# Substitutions in a nanobody designed against Imm1

Target, immunity protein Imm1 from Paenibacillus: MIKSISIDAWNGATFKEEIVVNPTWTDTLSILRKLDGDKFTLVFFEVSDTDSALVGGGPEYFIVSITIDDSIYTLMNDKQGNSEIPLVAGGQLGNYCDNICIELIPMLEVIRYFYETGKLLELHKWKQE

Starting nanobody (each chain numbered sequentially): EVQLLESGGGLVQPGGSLRLSCAASGFRFRAFGMSWVRQAPGKGPEWVSGINVLAGITYYAASVKGRFTISRDNSKNTLYLQMNSLRAEDTAVYYCARPDGPEFFNEDNPRGQGTLVTVSS

Modelled complex:
């Protein structure tokens, strides 16, 4: 059960956090689609002290990280990891290997499954960190 | 208000190790990347290492890569820096900082009072 989700809203060097308690899937989808890599760069999902999820970046590519029982899993695609894509997550520009830069639909698929079940969608490839 | 409290500094011989800690409060620690910044005597601040909010994404200055390891424990609101193979040039006051913008290093970032690391024979 997701306790809350939050999204950052940046204005230059300052930001504010927008929080929704006990979000519906409609709330969640609406918030995830705000990610633009500029004003809105990170969505945080709070489940428990040991379980959470993060989606950073946008508008085209996202980094997806899910924590279950304090173990951190990063969603991967099928790419080789030979190049990097610049993304802004948590207000910070980073260069991310292309094999963890996830397009919108796969991101939504794994986040919806996590929202509904609290688990990794194992049809997808995950790197345990 | 944002509060950051560094600890774990001390005197150590070259080749030794130290682990720094930074206790964070007054903000949602899980939602931010964090950095270590150091200032050697007579020098300006130097970014050392950063950790993004995303799993396994860490960054290091060339001068420390392979010797230092940044980590975080979100359940304890604590940032760590494991420093191995210490050298005299690592002598500095070390600060943890919360990057508030697109870069890991910004002079206006909140930071703590610092902890002194002295590497000397």
């Amino acid at each position: 059960m997701i306790k809350s989700i939050s999204i950052d809203a940046w204005n230059g060097a300052t930001f504010k956090e927008e929080i929704v308690v006990n979000p519906t899937w409609t709330d969640t989808l609406s918030i995830l689609r705000k990610l633009d890599g500029d004003k809105f760069t990170l969505v945080f999902f709070e489940v428990s002290d040991t379980d959470s999820a993060l989606v950073g970046g946008g508008p085209e590519y996202f980094i997806v990280s899910i924590t279950i029982d304090d173990s951190i899993y990063t969603l991967m695609n099928d790419k080789q990891g030979n190049s990097e894509i610049p993304l802004v997550a948590g207000g910070q520009l980073g260069n991310y290997c292309d094999n963890i830069c996830i397009e919108l639909i796969p991101m939504l698929e794994v986040i919806r499954y996590f929202y509904e079940t609290g688990k990794l969608l194992e049809l997808h490839k995950w790197k345990q960190e | 208000e944002v509060q950051l409290l560094e600890s774990g500094g001390g005197l150590v011989q070259p080749g030794g190790s130290l682990r720094l800690s930074c206790a964070a409060s007054g903000f949602r620690f899980r939602a931010f990347g964090m950095s270590w910044v150091r200032q050697a005597p007579g020098k300006g601040p130097e970014w050392v290492s950063g950790i993004n909010v995303l799993a396994g994404i860490t960054y290091y200055a060339a001068s420390v890569k392979g010797r230092f390891t940044i980590s975080r424990d979100n359940s304890k609101n604590t940032l760590y820096l494991q420093m191995n193979s210490l050298r005299a040039e690592d002598t500095a006051v070390y600060y943890c900082a919360r990057p508030d913008g697109p870069e890991f290093f910004n002079e206006d970032n909140p930071r703590g009072q610092g902890t002194l690391v002295t590497v000397s024979s």

All structures here are computed models, and the binding outcomes are predicted from them rather than measured.

## 1. V53→P + L54→I

Q: Does V53→P + L54→I in the binder's CDR2 do anything to binding?

A: Not really; it is predicted to be neutral. Valine rests against target L42 and L54, whereas proline only grazes the surface. Isoleucine keeps leucine's contacts with target L54, I63 and Y96 and adds V55 and S65, so loss and gain may cancel. The starting design remains the parent sequence, the best so far.

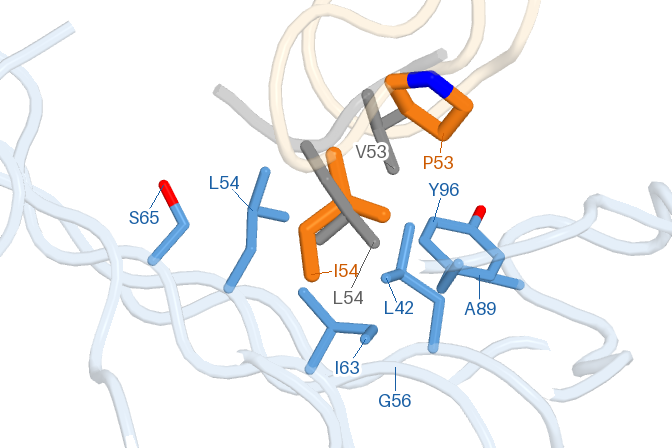
V53→P + L54→I near target L42, L54, I63 and Y96, with old side chains gray, new ones orange and target residues blue. Throughout, dashed lines are the polar contacts of just the one model drawn; a bond that most other predictions lack is treated as absent in the text.

## 2. A31→L

Q: Does A31→L in CDR1 improve or worsen binding?

A: It improves predicted binding. Alanine hardly reaches target E17 and L42, while leucine settles against L42 and F44, probably burying more hydrophobic surface. Binder F32 also gains target W10, although binder V53 loses target L54. The substitution joins the parent sequence.

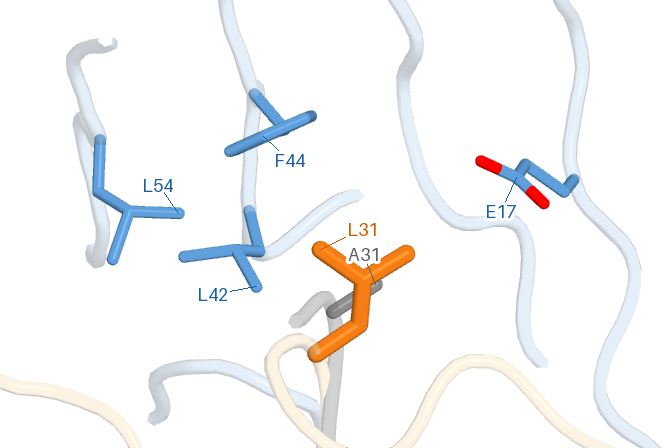
A31→L beside target E17, L42, F44 and L54.

## 3. L54→I

Q: What is the binding consequence of L54→I alone?

A: Enhanced binding is predicted, and the substitution is kept. Isoleucine holds target I63 and Y96 but gives up target L54, while binder V53 gains target A89. Its branched shape may seat CDR2 better, though the contacts do not establish this. In mutant 1, the proline or the absence of binder L31 may have hidden the benefit.

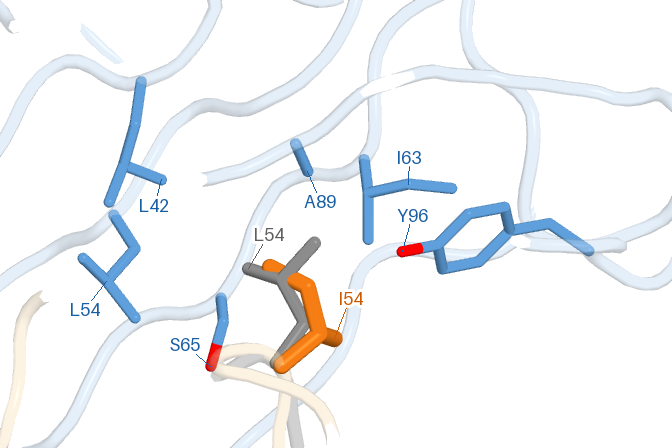
L54→I among target L54, I63, A89 and Y96.

## 4. L31→S

Q: What should L31→S do to target engagement?

A: Much weaker engagement is predicted. Leucine lies against target F44; small, polar serine only brushes L42 and F44, probably leaving this hydrophobic patch poorly covered. Binder R28 also shifts, gaining target S6 and F44 but losing its E17 packing and a salt bridge to E46. The parent sequence keeps leucine.

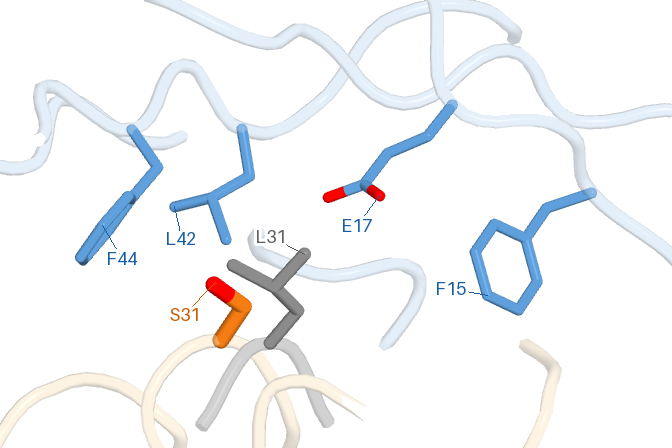
L31→S near target F15, E17, L42 and F44.

## 5. Y59→S

Q: Does Y59→S in CDR2 improve complementarity at the interface?

A: No, modelled binding worsens. Tyrosine lightly touches target G94 and N95, and serine makes no lasting contact. The ring's reach may help, but such faint contacts explain little. Tyrosine stays.

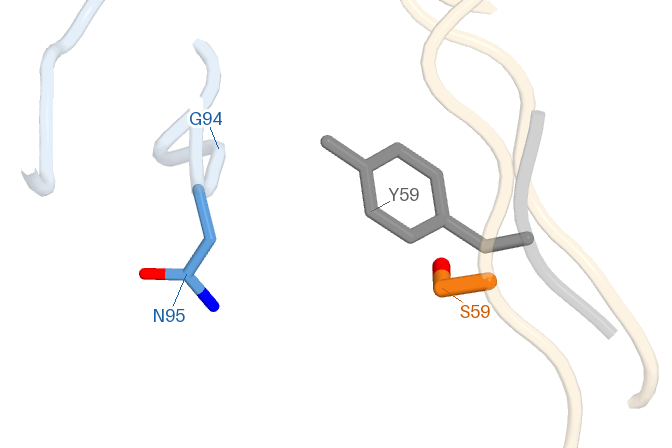
Y59→S beside target G94 and N95.

## 6. L31→G + F104→E

Q: Does L31→G + F104→E raise binding?

A: It doesn't; it lowers predicted binding sharply. Glycine gives up leucine's packing against target F44, and glutamate in CDR3 loses phenylalanine's contact with target Q92. Other contacts rearrange across all three binder loops. Removing either hydrophobic side chain could be responsible, and neither substitution is kept.

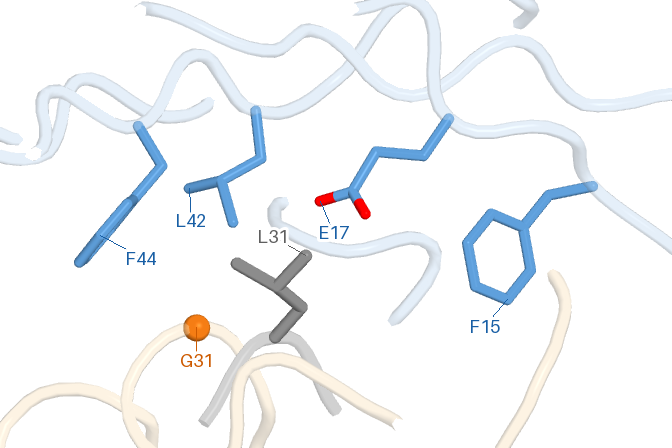
L31→G near target F15, E17, L42 and F44.

## 7. I51→L

Q: Does I51→L in CDR2 affect binding at all?

A: Not really; the prediction is about the same. Both side chains merely skim target Q92, suggesting a peripheral position that tolerates a similar residue. Elsewhere, some contacts form and others break. The parent sequence is unchanged.

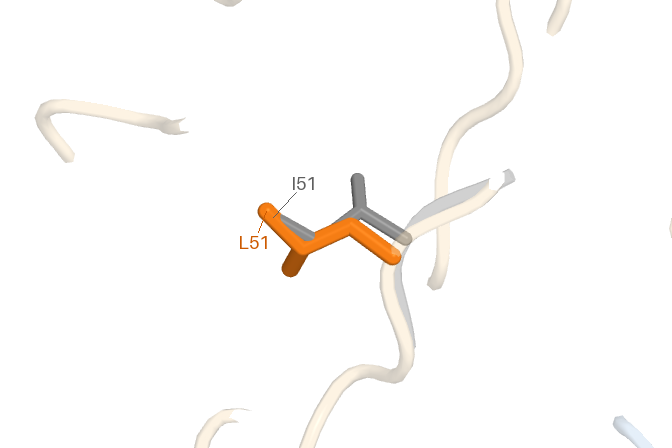
I51→L, with no target residue close enough to draw.

## 8. G33→E + F104→L

Q: Is binding better or worse with G33→E + F104→L?

A: Far worse, by prediction. Glutamate in CDR1 presses against target Q92, which glycine only grazes, while leucine loses phenylalanine's hold on that residue. Binder P99 and G101 gain backbone hydrogen bonds to target Q92, but binder I54 loses target Y96. Crowding at position 33, the missing ring or both may be the cause. The pair is dropped.

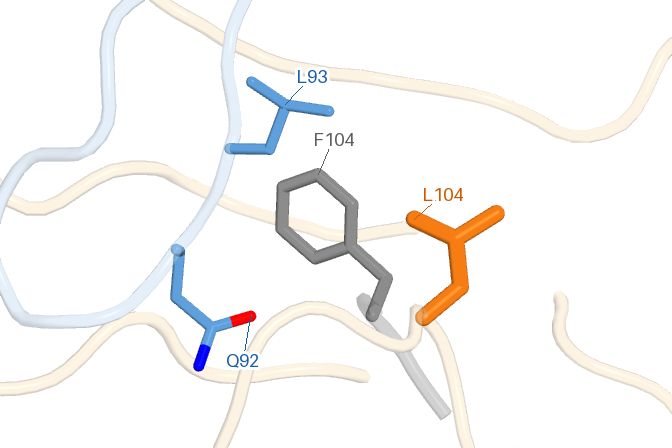
F104→L beside target Q92 and L93.

## 9. I57→T + D100→N

Q: How would you summarise the effect of I57→T + D100→N?

A: Enhanced binding in the model. Threonine in CDR2 loosens isoleucine's contact with target Y96, while asparagine in CDR3 meets target A13 as aspartate does. Binder G33 gains a backbone hydrogen bond to target Q92, and binder R28 and I54 gain target F44 and L54, respectively. Removing a charge may help the loops settle, but neither substitution is tested alone. Both enter the parent sequence.

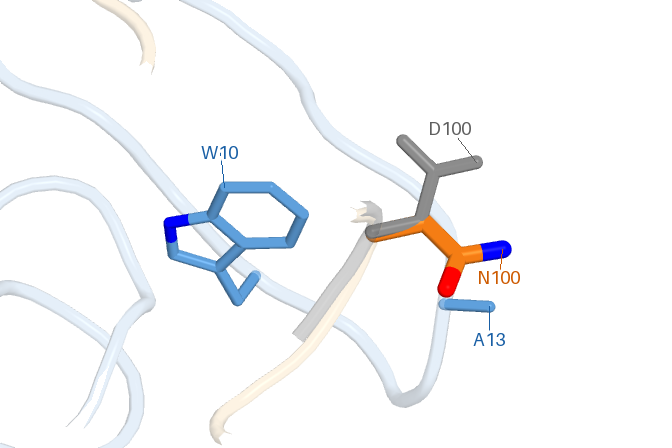
D100→N near target W10 and A13.

## 10. N100→V

Q: What do you predict for target engagement with N100→V?

A: Weaker engagement is expected. Valine still contacts target A13, but neighbouring binder G101 loses its backbone hydrogen bond to target Q92. Branching close to the backbone may disfavor the loop shape that asparagine allows. Asparagine stays.

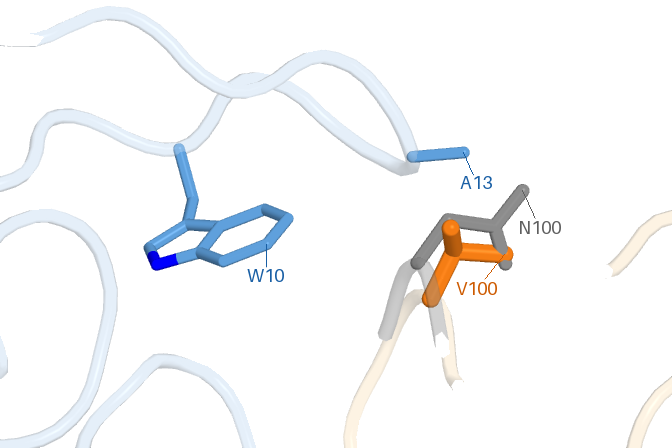
N100→V near target W10 and A13.

## 11. L31→Y

Q: Does L31→Y make the interface fit better?

A: No, predicted binding worsens greatly. Leucine covers target L42 and F44, whereas tyrosine keeps only F44. The hydrogen bond from binder G33 to target Q92 disappears, along with some packing by binder R28 and I54. The ring is probably too bulky here, and the parent sequence stands.

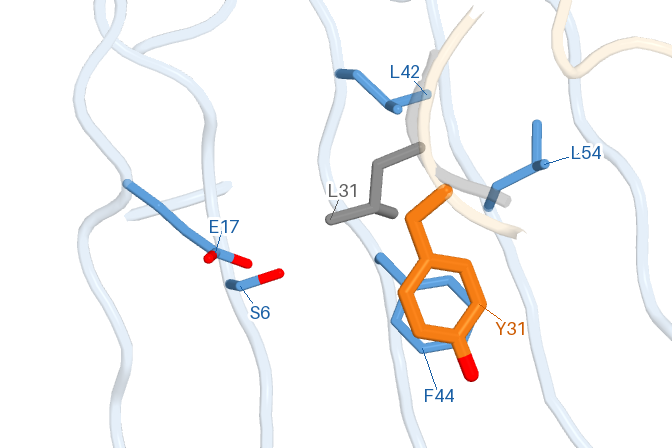
L31→Y among target S6, E17, L42, F44 and L54.

## 12. P99→L + N100→W

Q: Does P99→L + N100→W in CDR3 increase binding?

A: It doesn't; computed binding falls steeply. Leucine retains proline's contact with target Q92, and tryptophan extends beyond target A13 to W10 and G12. However, backbone hydrogen bonds vanish from binder G33 and G101 to target Q92, and from binder P102 to target L93. Either added bulk or lost proline rigidity could distort the loop. Neither substitution is kept.

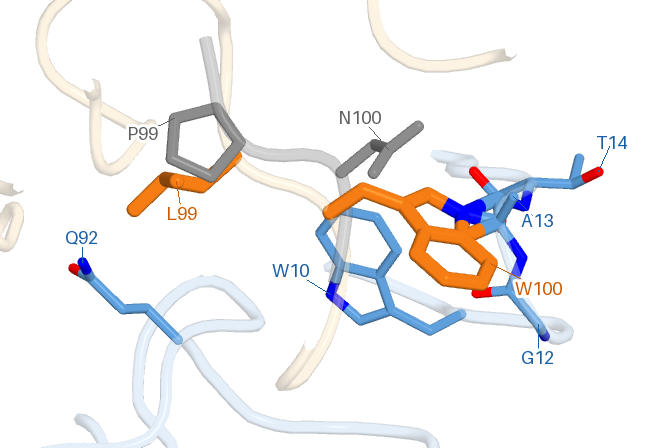
P99→L + N100→W near target W10, G12, A13 and Q92.

## 13. N52→E + G101→N

Q: Does N52→E + G101→N change binding at all?

A: Yes, it is predicted to weaken it greatly. Glutamate in CDR2 preserves the hydrogen bond to target Y96 and adds packing there. Binder position 101 trades its backbone bond to target Q92 for contact with A13, and binder N100, P102 and F104 lose contacts too. CDR3 may need glycine's flexibility, though the new charge could also hurt. The pair is dropped.

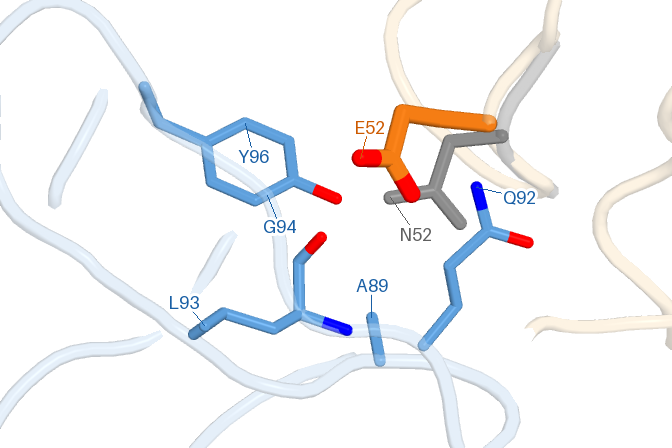
N52→E beside target A89, Q92, G94 and Y96.

## 14. I54→T

Q: Does I54→T help or hurt binding?

A: It hurts predicted binding. Isoleucine spans target L54, I63, S65 and Y96; threonine keeps only I63. Binder R30 and G33 also lose hydrogen bonds, despite new packing elsewhere in CDR2. A smaller, polar side chain seems to fill this mostly hydrophobic site poorly. Isoleucine stays.

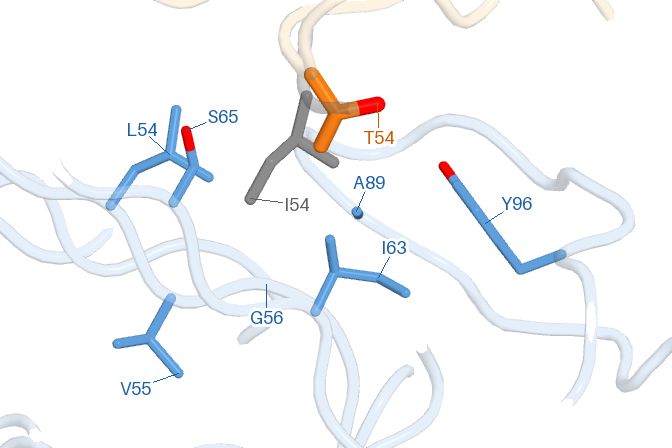
I54→T among target L54, I63, S65 and Y96.

## 15. N100→Y

Q: In brief, what does N100→Y mean for binding?

A: Greatly reduced binding is predicted. Tyrosine adds target W10 and G12 to the A13 contact, and binder G101 bonds to the backbone of target G91. Yet the same hydrogen bonds break as in mutant 12, suggesting that a large ring here is enough to displace the loops. Asparagine is retained.

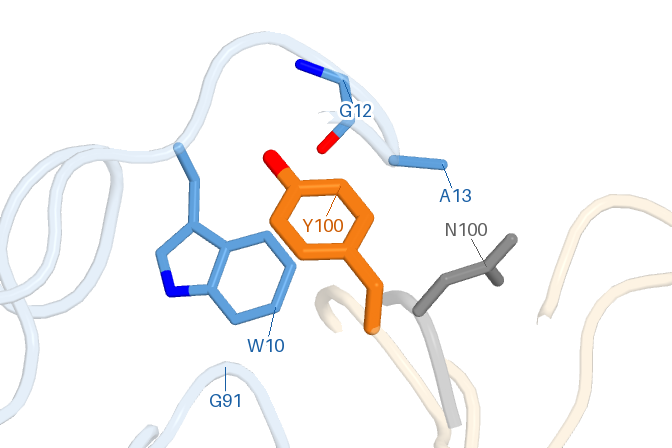
N100→Y near target W10, G12, A13 and G91.

## What Imm1 wants from a binder

The best design carries A31→L + L54→I + I57→T + D100→N and is predicted to bind far better than the start, with a confidently modelled interface.

Final sequence: EVQLLESGGGLVQPGGSLRLSCAASGFRFRLFGMSWVRQAPGKGPEWVSGINVIAGTTYYAASVKGRFTISRDNSKNTLYLQMNSLRAEDTAVYYCARPNGPEFFNEDNPRGQGTLVTVSS

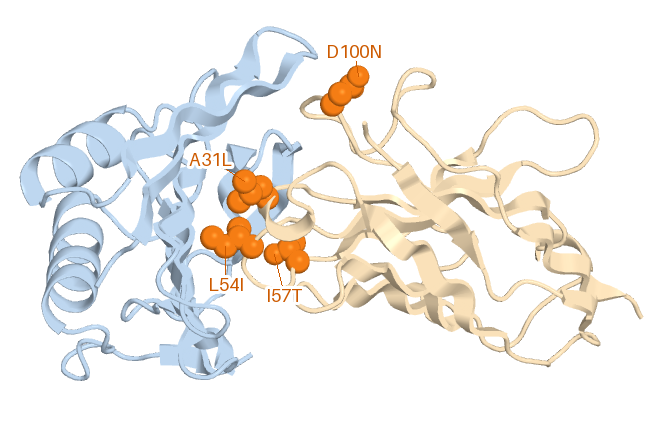
The final complex, with the target pale blue, the binder pale orange and the substituted side chains as orange spheres.

The predictions favor medium-sized aliphatic side chains on two hydrophobic patches: leucine at binder position 31 against target L42 and F44, and isoleucine at 54 against target L54, I63 and Y96. They also favor tyrosine over serine at 59, beside target G94 and N95.

Around target Q92 and L93, they favor preserving the backbone hydrogen bonds from binder G33, G101 and P102, with a compact, polar asparagine at 100. Keeping both glycines, P99 and F104 looks prudent, though that evidence comes only from paired substitutions.

They disfavor small or polar residues at binder positions 31 and 54, tyrosine at 31, and valine or a large ring at 100, where extra packing comes at the expense of backbone hydrogen bonds.